# Substitutions in a nanobody against the phosphocarrier protein HPr

The target was the bacterial phosphocarrier protein HPr.

Target sequence: MKHEQTFTIINRLGLHARAAAKFVTTASQFNADIHVSRDSRQVNGKSIMGVMMLAAAKGTEIEVTAEGDDAESALQAIGELIANFFGEGQ

Starting nanobody, numbered sequentially along the chain: EVQLLESGGGEVQPGGSLRLSCAASGFTVSSYAMSWYRQAPGKQREWVSTILRIGLTEYAESVKGRFTISRDNAKNTLYLQMSSLRAEDTAVYYCARLDLDFRPGTKGTAEFVWGQGTLVTVKP

Computed backbone of the complex, before any changes:
Amino acid sequence: MKHEQTFTIINRLGLHARAAAKFVTTASQFNADIHVSRDSRQVNGKSIMGVMMLAAAKGTEIEVTAEGDDAESALQAIGELIANFFGEGQ
Amino acid sequence: EVQLLESGGGEVQPGGSLRLSCAASGFTVSSYAMSWYRQAPGKQREWVSTILRIGLTEYAESVKGRFTISRDNAKNTLYLQMSSLRAEDTAVYYCARLDLDFRPGTKGTAEFVWGQGTLVTVKP
């Protein structure tokens, strides 16, 4: 099954190295194929180098696509992480 | 009806310990990301800790190593174990449930359901 959701990056530093690592750690707990898109650039959501290359600053919208049996659970976990400011408090 | 009821606050000496509880009703705590926030007098409400649906825990840098978030599914209760308490930990502590909005056309924004708060005072 394929699920897609747009998220807005809300933490102050955006999707920088530490946030990207947390994104990848979270995404990697799921069997689903996960891809992240910004401005027509798509990267593997389980690749820290890929996620970092998006350079998504605060206020940037990203589209996360998950495909697999646990795709919905993957999107929920990623959404929670983003909404929690990647654990950065701001 | 969804409700969050915090308890366990009180006065404590510096270096002391407290355990805060948040009894949930109307939902299952393990089905949501759950957080603790705190608000000191005259300050903005600040994030303390979150336990994600999948069980991963996150902490604000100021409490890391001193506070532990956990949940007990049988009791439907979220906990915050606080140790090595300092004067700057004095605040009203709030339990919060994170609600993601996945309705069509939304951007996965979050809203919070808040409890009433429990006061923690660390004496000088």

All structures, and all verdicts on binding, were computed rather than measured.

## Step 1: phenylalanine 102 to methionine

The modelled interface improved greatly, and this variant became the template, the design on which further substitutions were made. In the binder's CDR3 loop, Met102 lay against the same target residues as the ring had: Gln5, Phe7, Leu75 and Gln76. The flexible chain may have fitted better between strand and helix, although the contacts alone did not explain the gain.

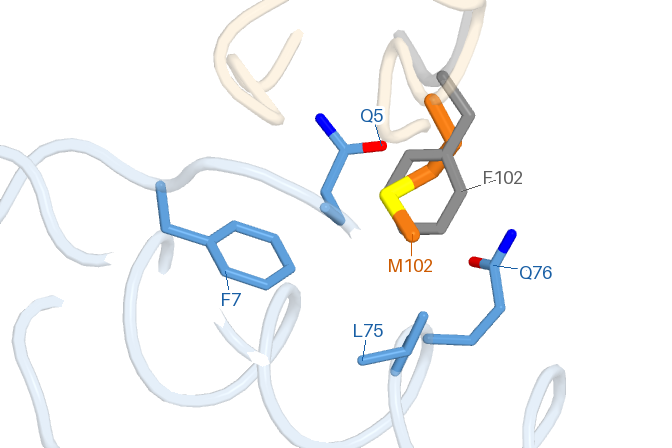
Phenylalanine 102 to methionine, with the old side chain gray, the new one orange, and target Gln5, Phe7, Leu75 and Gln76 blue. In every panel, a dashed line is a polar contact in that particular model; the text goes by what most predictions agree on, which may be fewer bonds.

## Step 2: leucine 98 to tryptophan, aspartate 101 to glutamine

This variant was predicted to bind more weakly and was dropped. In CDR3, Trp98 kept leucine's contact with target Ala83 and also reached Asn84, while position 101 stayed peripheral. Binder Thr50 lost its hydrogen bond to target Asn84, and binder Trp47 left target Gly87 and Gly89, suggesting that the large indole crowded its neighbours.

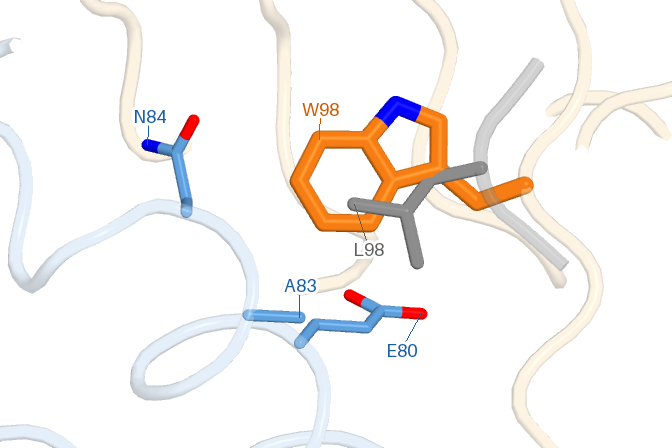
Leucine 98 to tryptophan, beside target Glu80, Ala83 and Asn84.

## Step 3: tyrosine 59 to phenylalanine, leucine 98 to glycine

The pair was predicted to be severely damaging, so the template stood. Binder Leu98 had rested on target Ala83, whereas Tyr59 in CDR2 had only grazed target Gly87. The variant could not be placed reliably, leaving no new contacts to interpret.

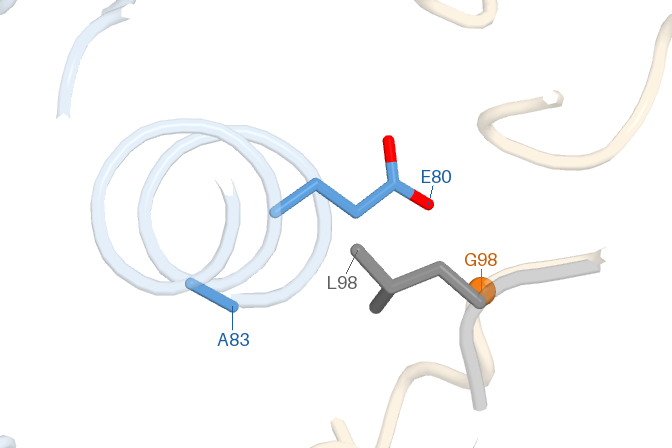
Leucine 98 to glycine, overlaid on the template's pose near target Glu80 and Ala83.

## Step 4: isoleucine 54 to threonine, leucine 98 to glycine

By the model, this variant was far less likely to bind, and it too lacked a dependable pose. Ile54 in CDR2 had covered target Thr26 and Phe30, so a smaller, polar residue may have cost nonpolar contact. Gly98 was common to this step and the previous one, which cast suspicion on it without isolating it.

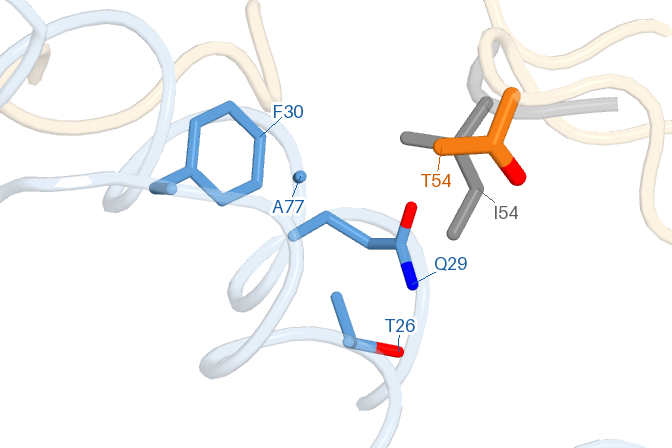
Isoleucine 54 to threonine, overlaid on the template's pose near target Thr26, Gln29, Phe30 and Ala77.

## Step 5: arginine 53 to isoleucine, arginine 103 to asparagine

The modelled interface deteriorated, and neither substitution was kept. Ile53 in CDR2 still met target Gln76 and Glu80, with a backbone hydrogen bond to Glu80, but arginine's salt bridge was gone. Binder position 103 remained marginal. Elsewhere, a backbone bond to target Thr6 appeared while one to Gln5 vanished, making the cause hard to assign.

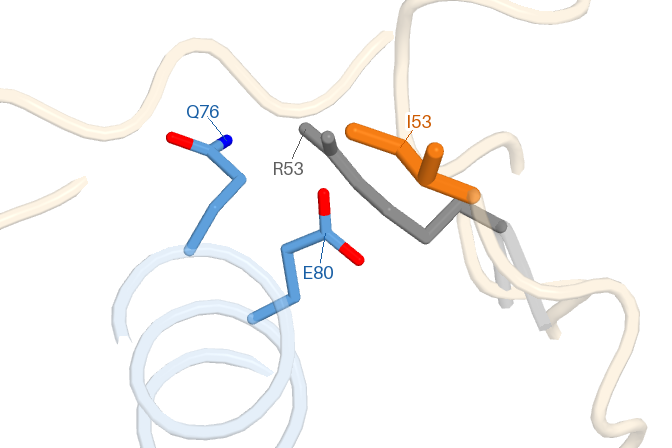
Arginine 53 to isoleucine, beside target Gln76 and Glu80.

## Step 6: arginine 53 to serine, glycine 108 to alanine

This variant was predicted to bind more tightly and became the template. Binder Ser53 replaced the salt bridge to target Glu80 with side-chain and backbone hydrogen bonds. In CDR3, where glycine had hardly reached the target strand, Ala108 settled against its Gln5 and Phe7 and bonded backbone to backbone with its Thr6. Either substitution, or both, could have supplied the gain.

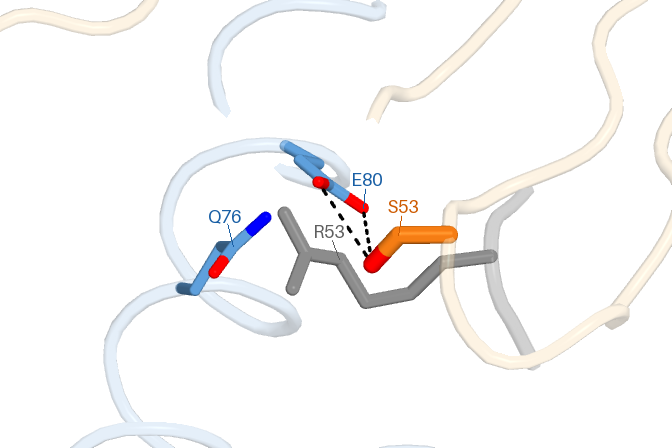
Arginine 53 to serine, beside target Gln76 and Glu80.

## Step 7: leucine 100 to threonine, lysine 107 to histidine

The modelled interface deteriorated sharply, and the template was retained. Binder Leu100 had lain on the target helix at Gln76 and Gly79, but the shorter threonine scarcely reached Gly79. Binder His107 traded a salt bridge to target Glu61 for a hydrogen bond and added contact with Thr6. Lost cover over the helix was a plausible cause.

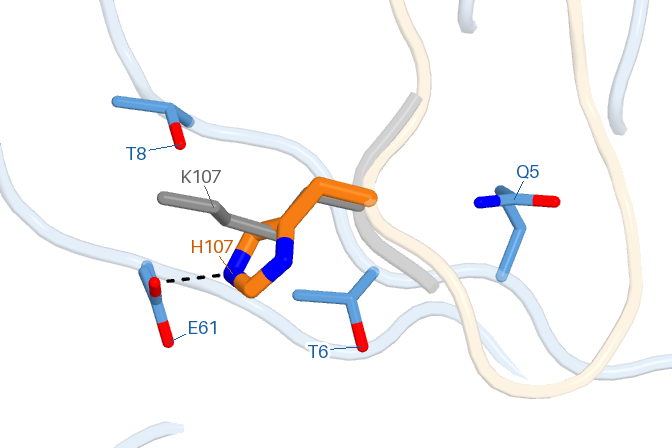
Lysine 107 to histidine, beside target Gln5, Thr6, Thr8 and Glu61.

## Step 8: lysine 107 to proline, phenylalanine 112 to arginine

Together these were predicted to be advantageous, and both entered the template. Binder Pro107 gave up the salt bridge to target Glu61 and leaned on Thr6. Binder Arg112 donated a hydrogen bond to the backbone of target Ala83, where phenylalanine had made no lasting contact. That bond, or a CDR3 stiffened by proline, may have outweighed the lost charge pair.

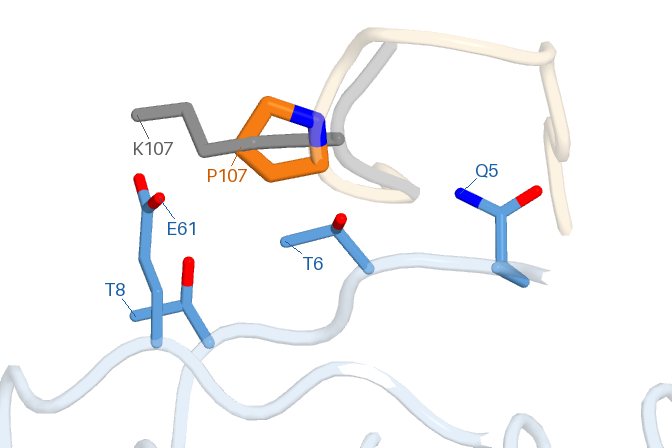
Lysine 107 to proline, beside target Gln5, Thr6, Thr8 and Glu61.

## Step 9: tyrosine 32 to phenylalanine

The substitution was predicted to be tolerated, without displacing the template. Either ring at this CDR1 position only brushed target Glu80, so the hydroxyl appeared to contribute little.

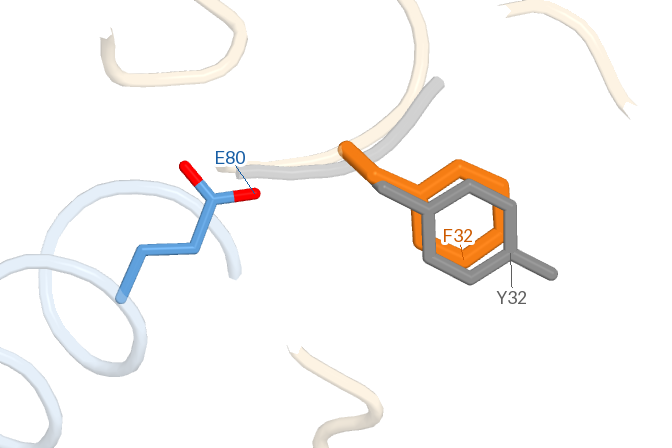
Tyrosine 32 to phenylalanine, beside target Glu80.

## Step 10: tyrosine 32 to arginine, glutamate 58 to threonine

By the model, the variant was about as likely to bind as the template, which stayed. Binder Arg32 remained at the fringe. Thr58 in CDR2 kept contact with target Gly87 but lost glutamate's salt bridge to target Lys22, suggesting that this bridge was dispensable or its loss was offset.

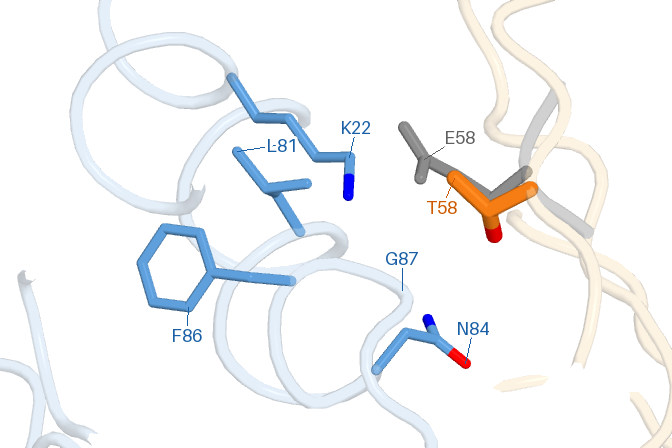
Glutamate 58 to threonine, with target residues including Lys22 and Gly87.

## Step 11: proline 107 to tyrosine, alanine 108 to leucine

Binding was predicted to weaken, and the pair was set aside. Binder Tyr107 lost proline's close fit on target Thr6. Binder Leu108 still touched target Phe7, but lost Gln5 and the backbone bond to Thr6. The bulkier side chains probably held CDR3 away from the strand.

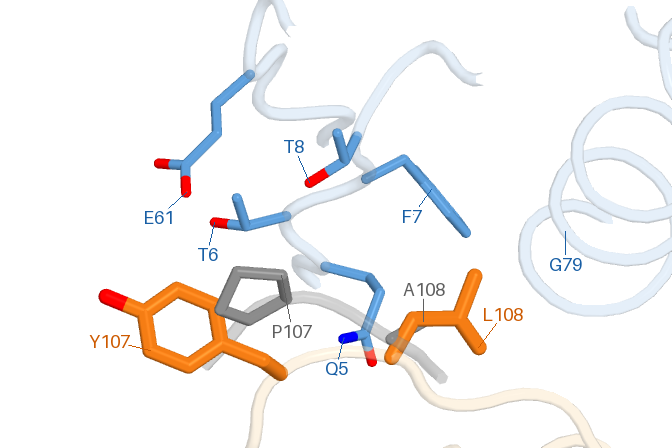
Proline 107 to tyrosine and alanine 108 to leucine, with target residues including Gln5, Thr6, Phe7 and Glu61.

## Step 12: leucine 100 to glutamine, arginine 103 to asparagine

This variant was predicted to bind far more weakly than the template. Binder Gln100 abandoned leucine's site on target Gln76, Gly79 and Glu80 and merely skimmed Arg18, suggesting a shifted pose. Binder Asn103 lost the backbone hydrogen bond to target Gln5. As in step 7, a polar replacement for Leu100 accompanied a large loss, though never as the sole change.

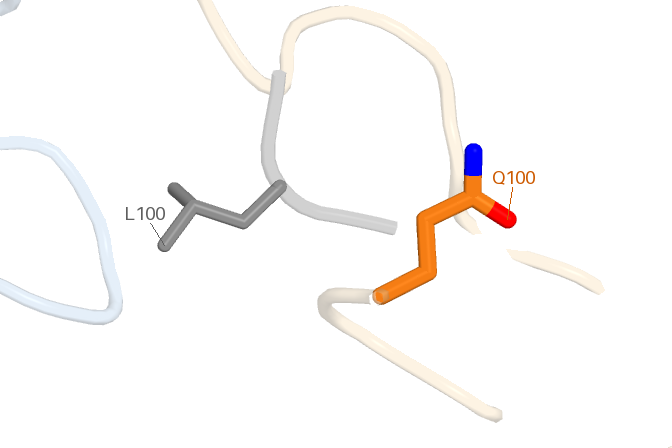
Leucine 100 to glutamine, with the template laid onto the new pose and no target residue close enough to draw.

## Step 13: leucine 98 to isoleucine

The modelled interface held roughly level, and the template kept leucine. Binder Leu98 had sat against target Glu80 and Ala83, whereas isoleucine made only glancing contact with Ala83 and Asn84. Given the tryptophan and glycine variants, medium aliphatic bulk seemed to matter more than the exact contacts.

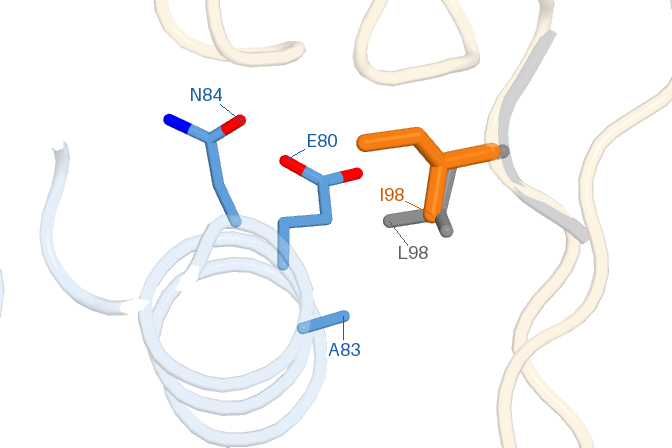
Leucine 98 to isoleucine, beside target Glu80, Ala83 and Asn84.

## Step 14: alanine 110 to glycine

This was predicted to be tolerated but was not carried forward. Binder Ala110 had barely reached target Ala83 and glycine made no persistent contact, so there was apparently little to lose.

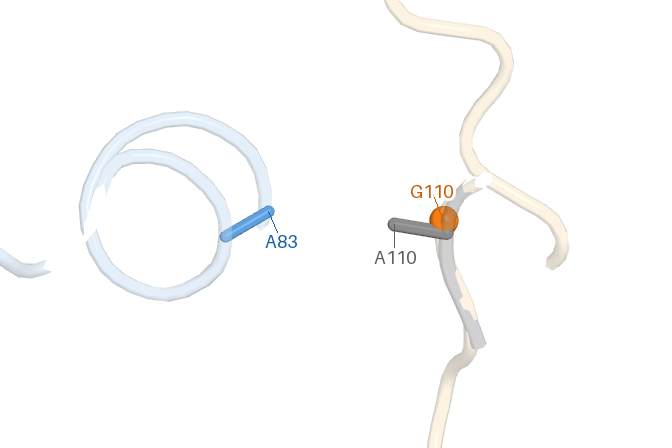
Alanine 110 to glycine, beside target Ala83.

## Step 15: tyrosine 32 to lysine, alanine 33 to aspartate

The pair was predicted to be highly damaging and was discarded. No trustworthy pose emerged. Binder Ala33 had sat directly against target Glu80, so aspartate would probably have forced two negative charges together. Binder position 32 had accepted phenylalanine and arginine, making lysine the less likely cause.

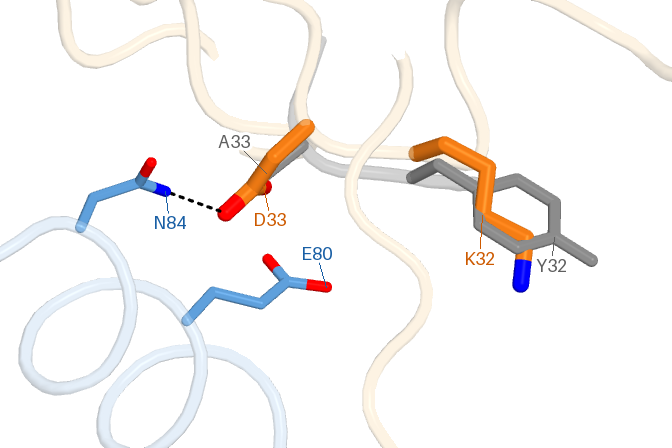
Tyrosine 32 to lysine and alanine 33 to aspartate, with target Glu80 and Asn84.

## Step 16: glutamate 58 to aspartate, methionine 102 to leucine

Predicted binding was about the same, and the template stood. Binder Asp58 preserved the salt bridge to target Lys22, though not the contact with Gly87. Binder Leu102 kept target Gln5, Phe7 and Leu75 while losing Gln76, suggesting that another aliphatic chain could fill this site.

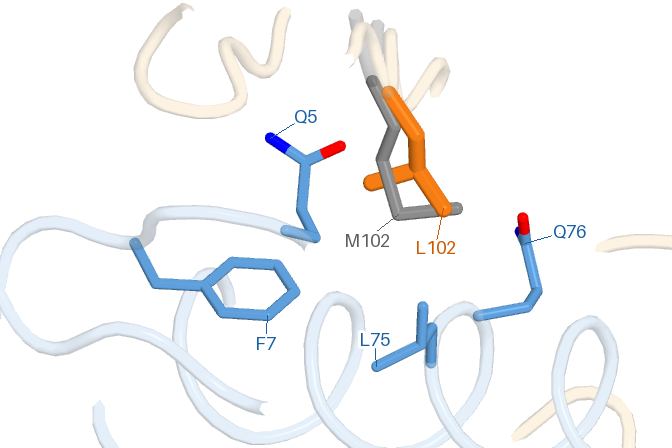
Methionine 102 to leucine, beside target Gln5, Phe7, Leu75 and Gln76.

## Step 17: threonine 50 to arginine

By the model, this substitution made the nanobody far less likely to bind, and it was rejected. Arg50 in CDR2 pressed on target Leu81 and Asn84 without threonine's hydrogen bond to Asn84. Binder Trp47 also lost its bond to that asparagine, and binder Glu58 its bridge to target Lys22. The long, charged chain evidently disrupted a closely fitted polar site.

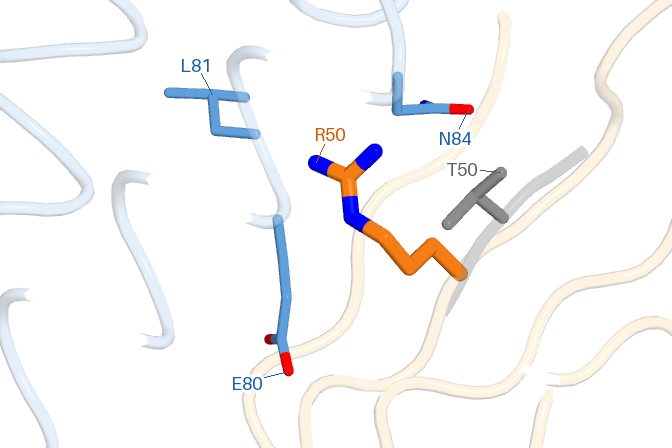
Threonine 50 to arginine, beside target Glu80, Leu81 and Asn84.

## Step 18: leucine 56 to asparagine, proline 104 to arginine

The modelled interface deteriorated, leaving the template in place. Binder Asn56 gained a hydrogen bond to target Gln29, which leucine had only grazed. However, binder Arg104 lost proline's faint contact with target Gln5, and binder Arg103 and Thr106 both lost their backbone bonds to it. Removing proline may have reshaped CDR3.

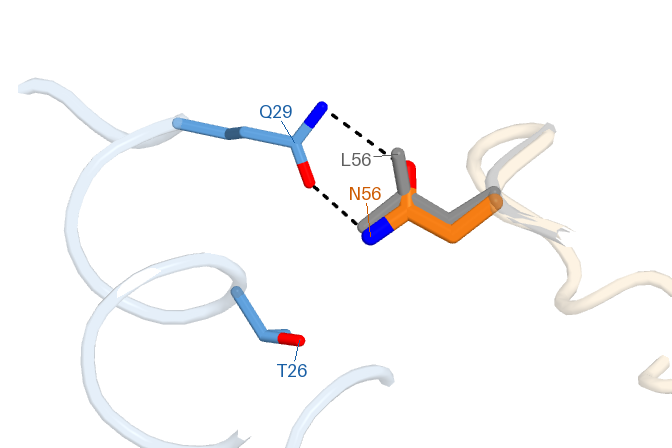
Leucine 56 to asparagine, beside target Thr26 and Gln29.

## The final template

The best design came from step 8 and was predicted to bind far more tightly than the start, with a confidently modelled interface. It carried the substituted residues Ser53, Met102, Pro107, Ala108 and Arg112.

Final sequence: EVQLLESGGGEVQPGGSLRLSCAASGFTVSSYAMSWYRQAPGKQREWVSTILSIGLTEYAESVKGRFTISRDNAKNTLYLQMSSLRAEDTAVYYCARLDLDMRPGTPATAERVWGQGTLVTVKP

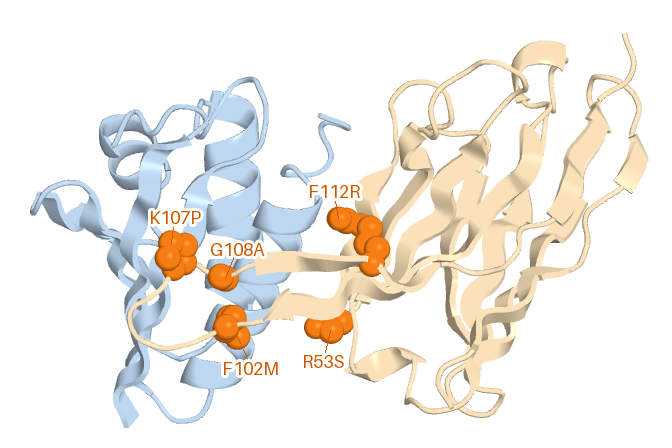
The final complex, with the target pale blue, the binder pale orange and side chains differing from the start as orange spheres.

## What the predictions favored against HPr

The predictions favored aliphatic side chains in CDR3: methionine or leucine at 102 against target Phe7 and Leu75, leucine at 100 over target Gly79, and leucine or isoleucine at 98 near target Ala83. Only Met102 was shown to help on its own. Compact Pro107 and Ala108 suited the target strand, where the binder's backbone bonded to Gln5 and Thr6, and binder Arg112 reached the backbone of target Ala83.

Around target Glu80 and Asn84, small binder residues were favored: Ala33, and the hydrogen-bonding Ser53 and Thr50, supported by framework Trp47. Binder positions 32, 58 and 110 allowed some variation.

The clearest substitution to avoid was arginine at binder position 50. Paired substitutions also argued, less directly, against aspartate at 33, glycine or tryptophan at 98, polar residues at 100, bulk at 107 and 108, and replacing Pro104.